# Reading a minibinder's interface with a Pyrobaculum iron-sulfur protein

The starting design is a 68-residue minibinder with three helices, set against a putative iron-sulfur protein from Pyrobaculum (possibly just one domain of it). Every structure and binding outcome here is computed, not measured.

Target sequence: MYRVEVLWHRCRGCPHCEEATPLFKVVETSQGPKAVVRGAKAAVVGSEELYEVLKAQNRCPSGGIVIKPLRPWIIEP

Starting binder: SHFHFSEEFKDYIRKAPPERYELIMRHIANQIVEHLTGEPATKADREAALARNRADIEAYIAEVKAQS

This is the structural model for those sequences.
């Protein structure tokens, strides 16, 4: 399971994420148009949905879609 | 390998067909940037990290594929 979050402070309301997958929609908010994932700023997805999220993340020009494992990832030099 | 991803993500990599590798590698590049900077990667930083680390990332994917 993966936690997916839309960072609204980076999100510019571009259509790219909703064009990549139905998991994302651009909606009007008090801060202007913003993306949501499954109707919220964050959702938990499984492996069967991960590639759809990666497609949306790749298309986001501002890096507004983040994926966090339920366990920490560690990179060592 | 210098990468320590979850067993769930490693299993995802093992099962993924090769046409998915580029987006998987970009996700790994995103994680490299976030680890080094403490902030989620921008697109520009991700692409730079991918270019700089492509060989290590490809080697990691190959290593994970071999651990069936």
């Amino acid at each position: 399971m993966y936690r997916v979050e839309v960072l609204w402070h980076r999100c510019r309301g571009c259509p790219h994420c909703e064009e990549a997958t139905p998991l994302f929609k651009v909606v009007e908010t008090s801060q202007g148009p913003k993306a949501v994932v499954r109707g919220a700023k964050a959702a938990v997805v499984g492996s069967e949905e991960l590639y759809e999220v990666l497609k949306a993340q790749n298309r986001c020009p501002s890096g507004g879609i983040v994926i966090k494992p339920l366990r920490p990832w560690i990179i060592e030099p | 390998s210098h990468f320590h991803f979850s067993e769930e993500f490693k299993d995802y990599i093992r099962k993924a067909p090769p046409e998915r590798y580029e987006l998987i590698m970009r996700h790994i590049a995103n994680q490299i940037v976030e680890h080094l900077t403490g902030e989620p990667a921008t697109k520009a930083d991700r692409e730079a990290a991918l270019a700089r680390n492509r060989a290590d990332i490809e080697a990691y994917i190959a290593e994970v594929k071999a651990q069936s």

The binder's N-terminal loop runs along target W73 to P77, with backbone hydrogen bonds from H2 and H4. Helices 1 and 2 lay F9, Y12, R20, L23 and H27 against the target helix carrying L50, Y51 and L54, with F9 and H27 also reaching target W73. In the loop after helix 2, binder P40 rests by target R10.

Each mutant is built on, and compared with, the baseline, meaning the best design so far. Substitutions always refer to the binder.

## Helix 2 and the binder's loops

Given R20W and L23I, both in helix 2, the mutant is expected to fall short of the baseline in binding. W20 lies against target Y51 as arginine did, and I23 keeps leucine's partners, target Y51, L54, K55 and N58. Binder E39 even gains a salt bridge to target R10, so the contacts don't explain the drop.

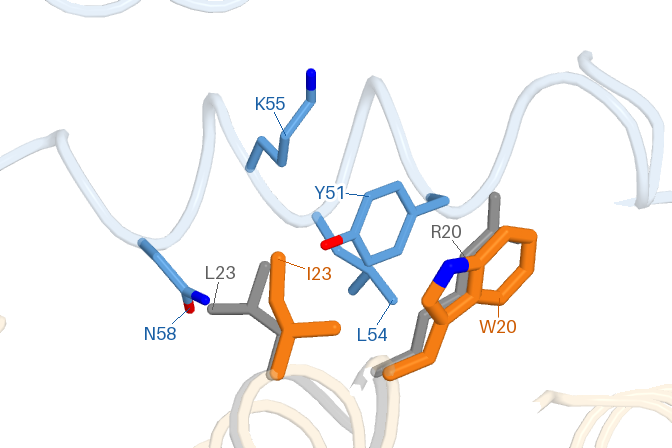
R20W and L23I beside target Y51, L54, K55 and N58, with old side chains gray, new ones orange and target residues blue. Here and below, any dashes link polar atoms that lie close in one sampled model; the text goes by what most predictions agree on, which may be fewer bonds.

What F5S does, in the N-terminal loop, is reduce predicted binding. Phenylalanine packs against target W73, whereas serine only grazes W73 and I74, and binder H35 loses its hydrogen bond to the backbone of target I75. A small polar group probably cannot cover this greasy surface.

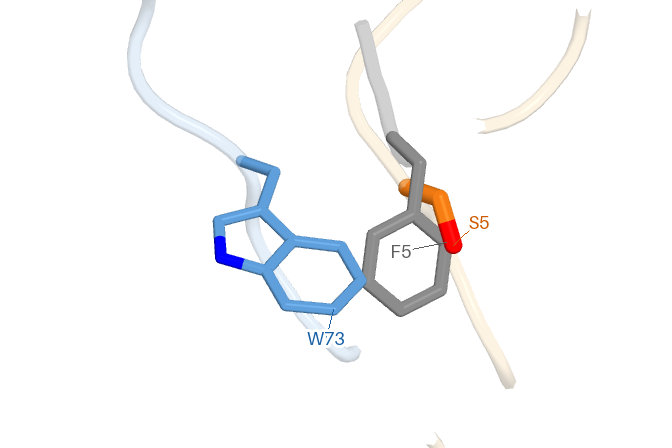
F5S next to target W73.

Taken as a pair, R20H and P40S may well bind more tightly than the baseline, according to the prediction. H20 still leans on target Y51. S40 gives up proline's packing on target L7, R10 and V66, keeps the backbone bond to R10, and adds a hydrogen bond to the backbone of target G63. Binder H27 also bonds to target Q57, and E39 pairs with target R10. A more adaptable loop might help, but neither substitution is isolated. Both go into the baseline.

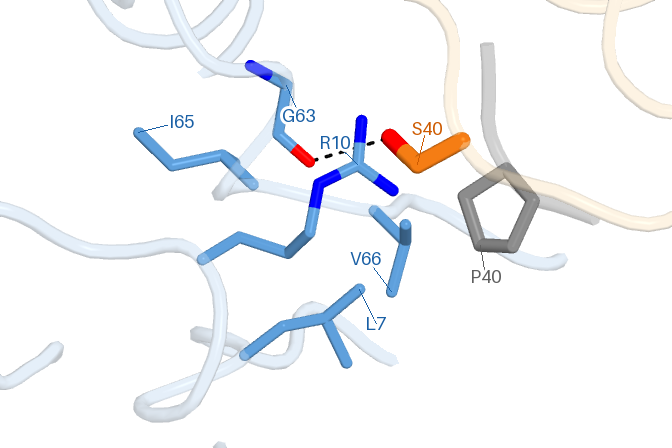
P40S among target L7, R10, G63, I65 and V66.

With H4K and F5Y in the N-terminal loop, modelled binding appears diminished. H4 has a backbone pairing with target I74 and a hydrogen bond to target E76, and K4 keeps neither. Y5 merely brushes target W73, where phenylalanine covers both W73 and I75. The loop seems to loosen, though either substitution could be responsible.

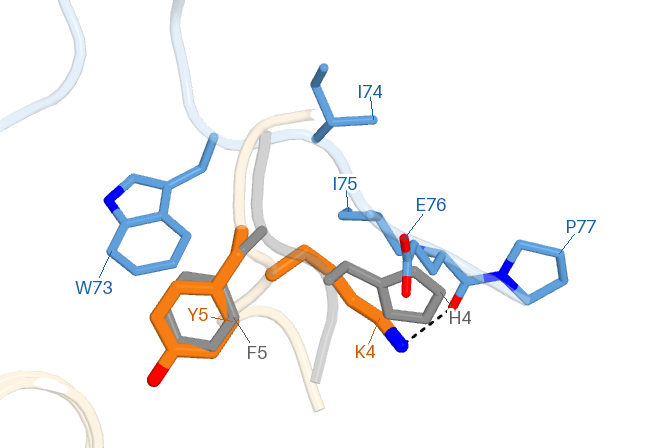
H4K and F5Y along target W73 to P77.

The S6K and E39F mutant is predicted to be a much looser binder than the baseline. Loop residue 6 goes from skimming target P69 and W73 to putting a positive charge beside target R71. In the other loop, F39 trades glutamate's salt bridge with target R10 for packing on target K68. Both look like poor electrostatic matches to these basic residues.

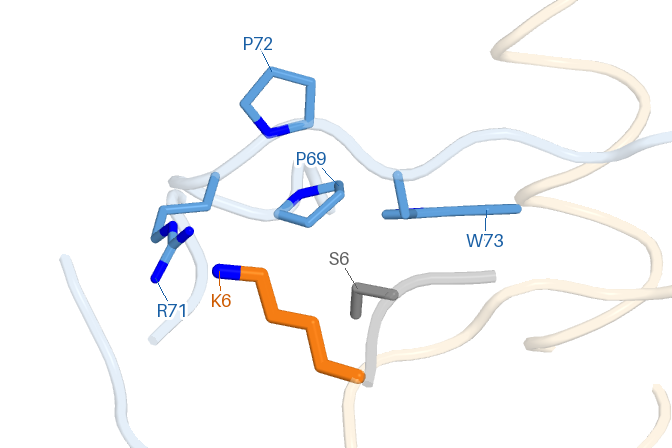
S6K near target P69, R71, P72 and W73.

## Contacts from helices 1 and 3, and the N-terminus

Given E19M and K43L, expect binding far below the baseline. Position 19, in helix 2, hardly reaches target Y51 with either side chain. In helix 3, L43 keeps the contacts with target P61 but cannot make lysine's hydrogen bond to the backbone of target N58. Binder Y12 also loses its bond to the backbone of target Y51. Those losses may contribute, although binder R46 picks up a bond to N58.

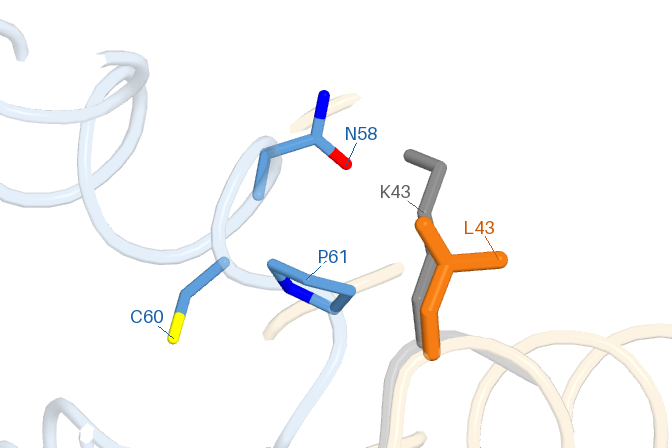
K43L beside target N58, C60 and P61.

What F5L and F9N do, basically, is cut predicted binding sharply. L5 holds on to target W73 but loses I75. In helix 1, N9 still touches W73 and hydrogen-bonds to target Y2, but leaves target L50, which phenylalanine covers. The new polar bond is probably poor payment for removing aromatic bulk from a hydrophobic patch.

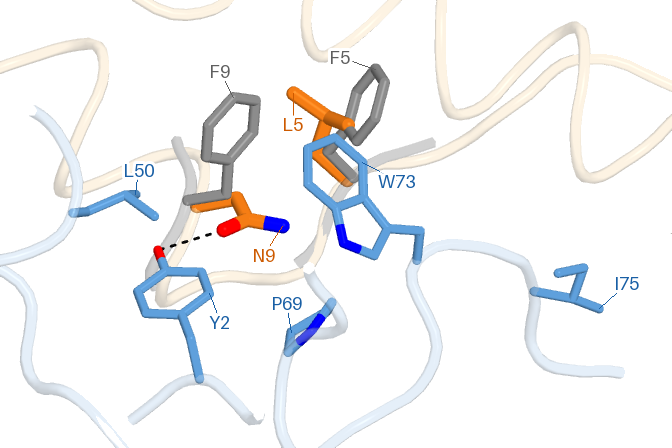
F5L and F9N with target Y2, L50, P69, W73 and I75.

Together, H2R and E47A may well give tighter predicted binding than the baseline. The contacts offer little explanation: R2 loses histidine's backbone pairing with target E76, and A47, in helix 3, loses glutamate's glancing touch on target N58. Neither has a stable partner, though binder R26 gains a hydrogen bond to N58. Alanine's liking for helices or arginine's attraction to the acidic E76 could matter. Both substitutions are carried forward.

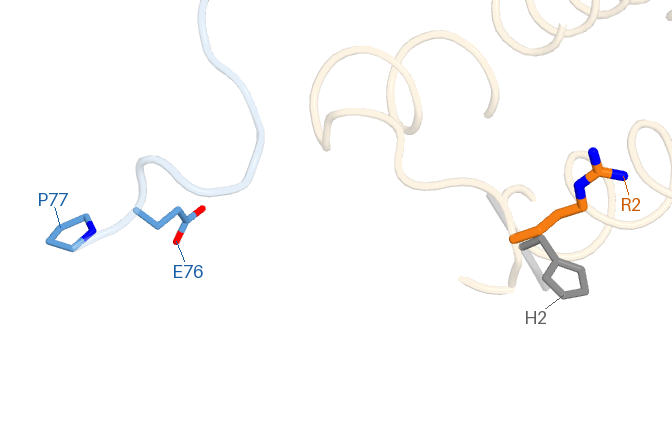
H2R near target E76 and P77.

## Around target Y51, L54 and W73

In the presence of L23Y and I24M, both in helix 2, computed binding appears greatly diminished. Y23 meets the same target residues as leucine, while M24 loses isoleucine's faint contact with target L54. Binder E8 comes off target M1 and Y2, and Y12 loses its bond to the target Y51 backbone. Perhaps the larger ring shifts the binder enough to disturb helix 1.

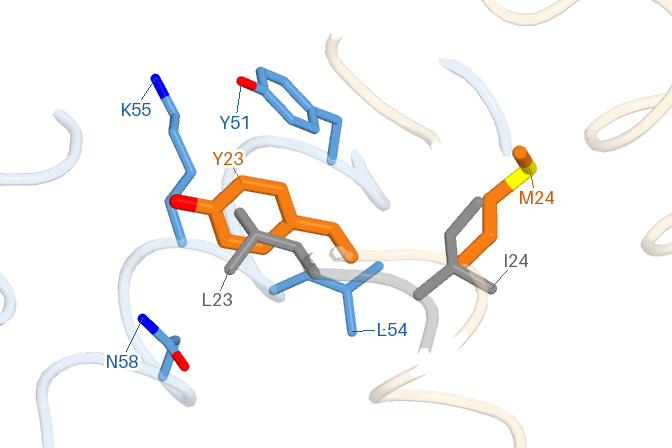
L23Y and I24M facing target Y51, L54, K55 and N58.

For H20N with E39D, the prediction is a looser binder than the baseline. N20 stays against target Y51, without histidine's ring. The shorter D39 swaps the salt bridge with target R10 for one with target K68, reaching R10 through a backbone bond instead. Binder E8 loses its packing and H27 its bond to target Q57, so keeping the charge may not preserve the fit.

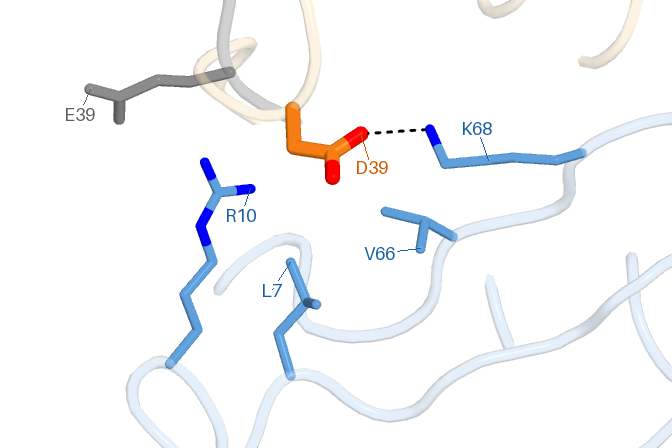
E39D with target L7, R10, V66 and K68.

Given I24F alone, the mutant is expected to fall well short of the baseline. Isoleucine scarcely reaches target L54, whereas phenylalanine packs against it, and binder E8 loses its packing on target M1. More contact need not mean a better fit: the ring may crowd the interface or the binder's own core.

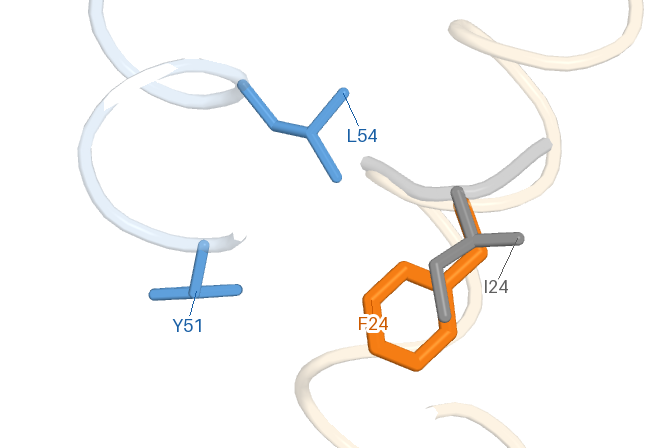
I24F beside target Y51 and L54.

The effect of E8R and L23V is a large reduction in predicted binding. In helix 1, R8 keeps target Y2 but loses glutamate's packing and backbone hydrogen bond at target M1. The shorter V23 no longer reaches target N58, and binder R26 loses its bond there too. Charge reversal and an underfilled site are both plausible causes.

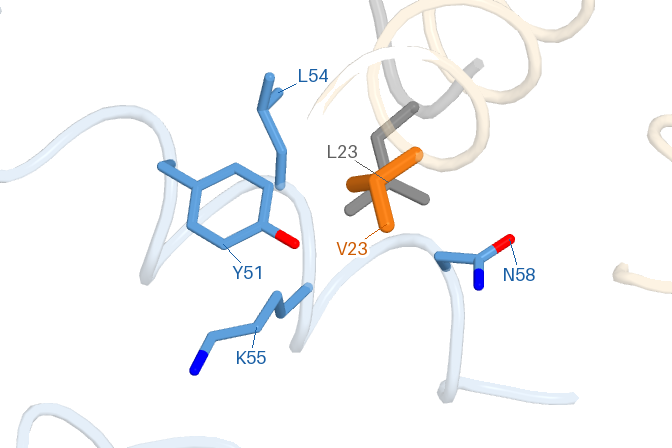
L23V facing target Y51, L54, K55 and N58.

As modelled, the L23Y and K43Q mutant may well bind far less tightly than the baseline. Tyrosine again keeps leucine's partners, and again binder Y12 loses its bond to target Y51. Q43 retains target P61 and adds a bond to the target N58 backbone, while binder S40 slips off target G63. Suspicion falls on the recurring tyrosine, though it is not tested alone.

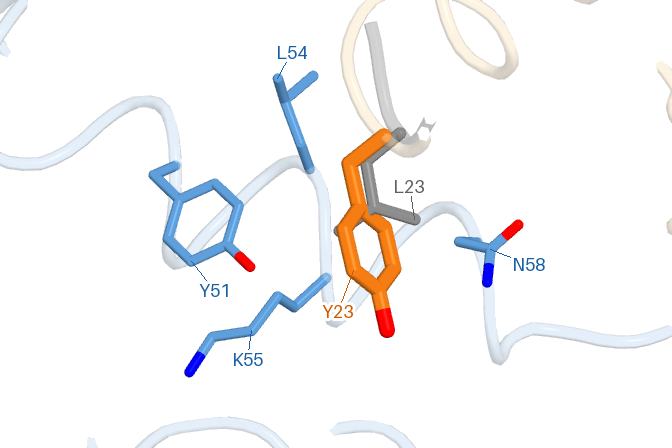
L23Y against target Y51, L54, K55 and N58.

With F5H and E34D present, predicted binding appears much weaker. H5 actually packs on target W73, which F5 only grazes in this baseline. D34, in helix 2, loses glutamate's salt bridge to target K68, probably for lack of reach. Binder E8 and Y12 lose contacts as well, so the change extends beyond the substituted sites.

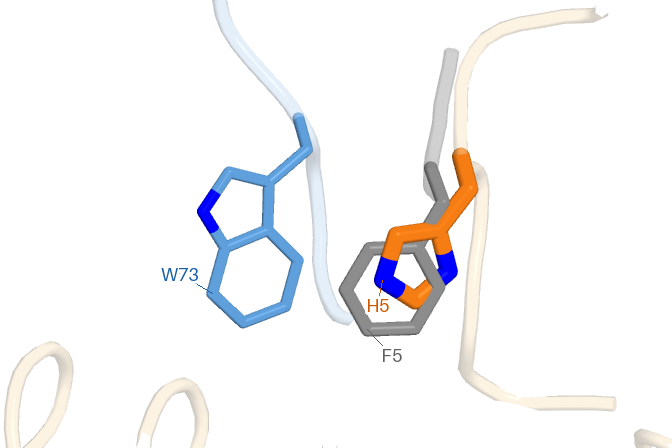
F5H by target W73, with the old binder laid onto the new pose.

L23W is predicted to bind far more loosely than the baseline. Leucine nestles among target Y51, L54, K55 and N58, but with tryptophan the binder cannot be placed reliably, so its contacts are uncertain. Since smaller, isomeric and larger replacements all occur in losing mutants, I suspect this site selects for leucine's particular shape.

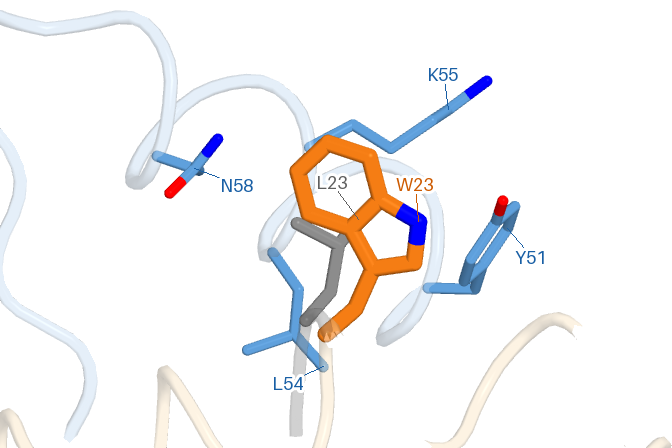
L23W near target Y51, L54, K55 and N58.

## The middle of helix 2 and the target's tail

Given H27F, the mutant is expected to surpass the baseline in binding. Histidine packs on target L54 and I67 and hydrogen-bonds to target Q57. Phenylalanine gives up that bond, keeps the packing and extends it to target W73. Binder R2 also engages target E76 and I32 meets target I75, although E8, Y12 and S40 each lose a contact. A nonpolar ring probably suits these hydrophobic neighbors better, and H27F joins the baseline.

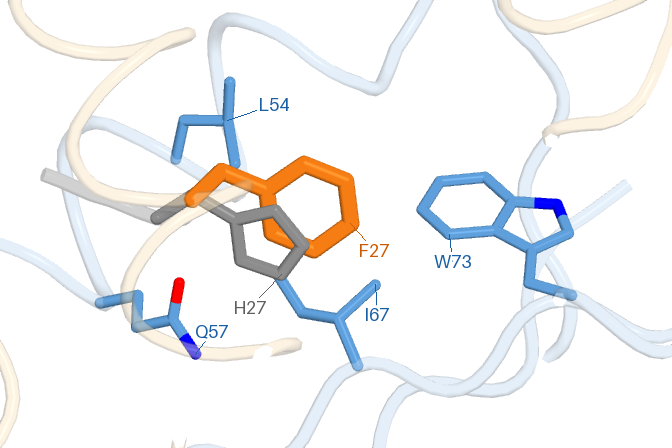
H27F among target L54, Q57, I67 and W73.

What R2N does, at the N-terminus, is lower predicted binding. Asparagine keeps arginine's packing and hydrogen bonds at target E76 and adds a bond to the backbone of target P77, while binder I32 comes off target I75. Losing a positive charge near the acidic tail could explain it, though no salt bridge is seen there.

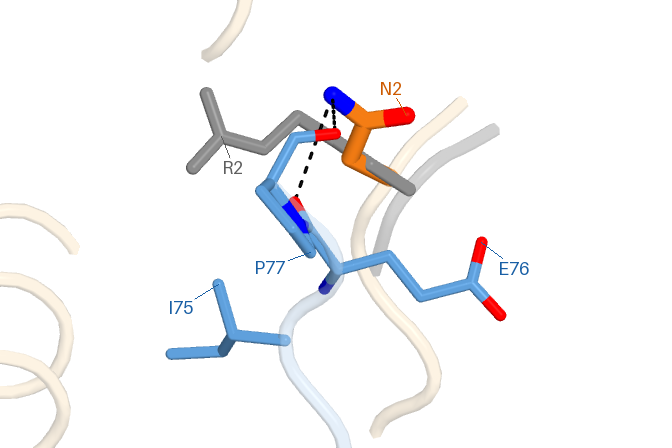
R2N alongside target I75, E76 and P77.

## The interface as a whole

The best design carries H2R, R20H, H27F, P40S and E47A. It is predicted to bind far better than the start, with a confidently modelled interface.

Final binder: SRFHFSEEFKDYIRKAPPEHYELIMRFIANQIVEHLTGESATKADRAAALARNRADIEAYIAEVKAQS

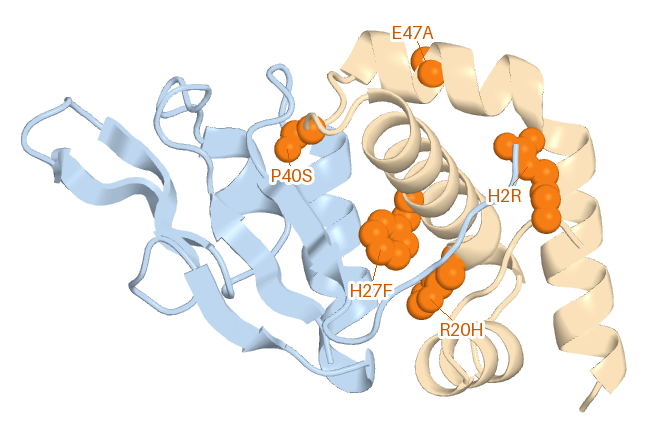
The final complex, with the target pale blue, the binder pale orange and side chains that differ from the start as orange spheres.

The predictions favor a well-fitted hydrophobic center over target L50, Y51, L54, I67 and W73, supplied by phenylalanine at binder 5, 9 and 27, tyrosine at 12 and leucine at 23. Single substitutions support F5, L23 and F27 directly. Along the target's tail, they favor arginine over asparagine at binder 2, with H4 pairing to the backbone and F3, I32 and H35 covering target I75.

Around the rim, the favored design has polar side chains with suitable reach: binder E8 toward target M1 and S47, R26 toward target N58, and E34 toward target K68. It also keeps E39 and K43 and adopts H20, S40 and A47, but the evidence for those comes only from paired substitutions.

The predictions argue against bulky aromatics at binder 23 or 24 and a small polar residue at 5. More tentatively, avoid a polar residue at 9, positive charge at 6 or 8, and shortening the glutamates at 34 or 39.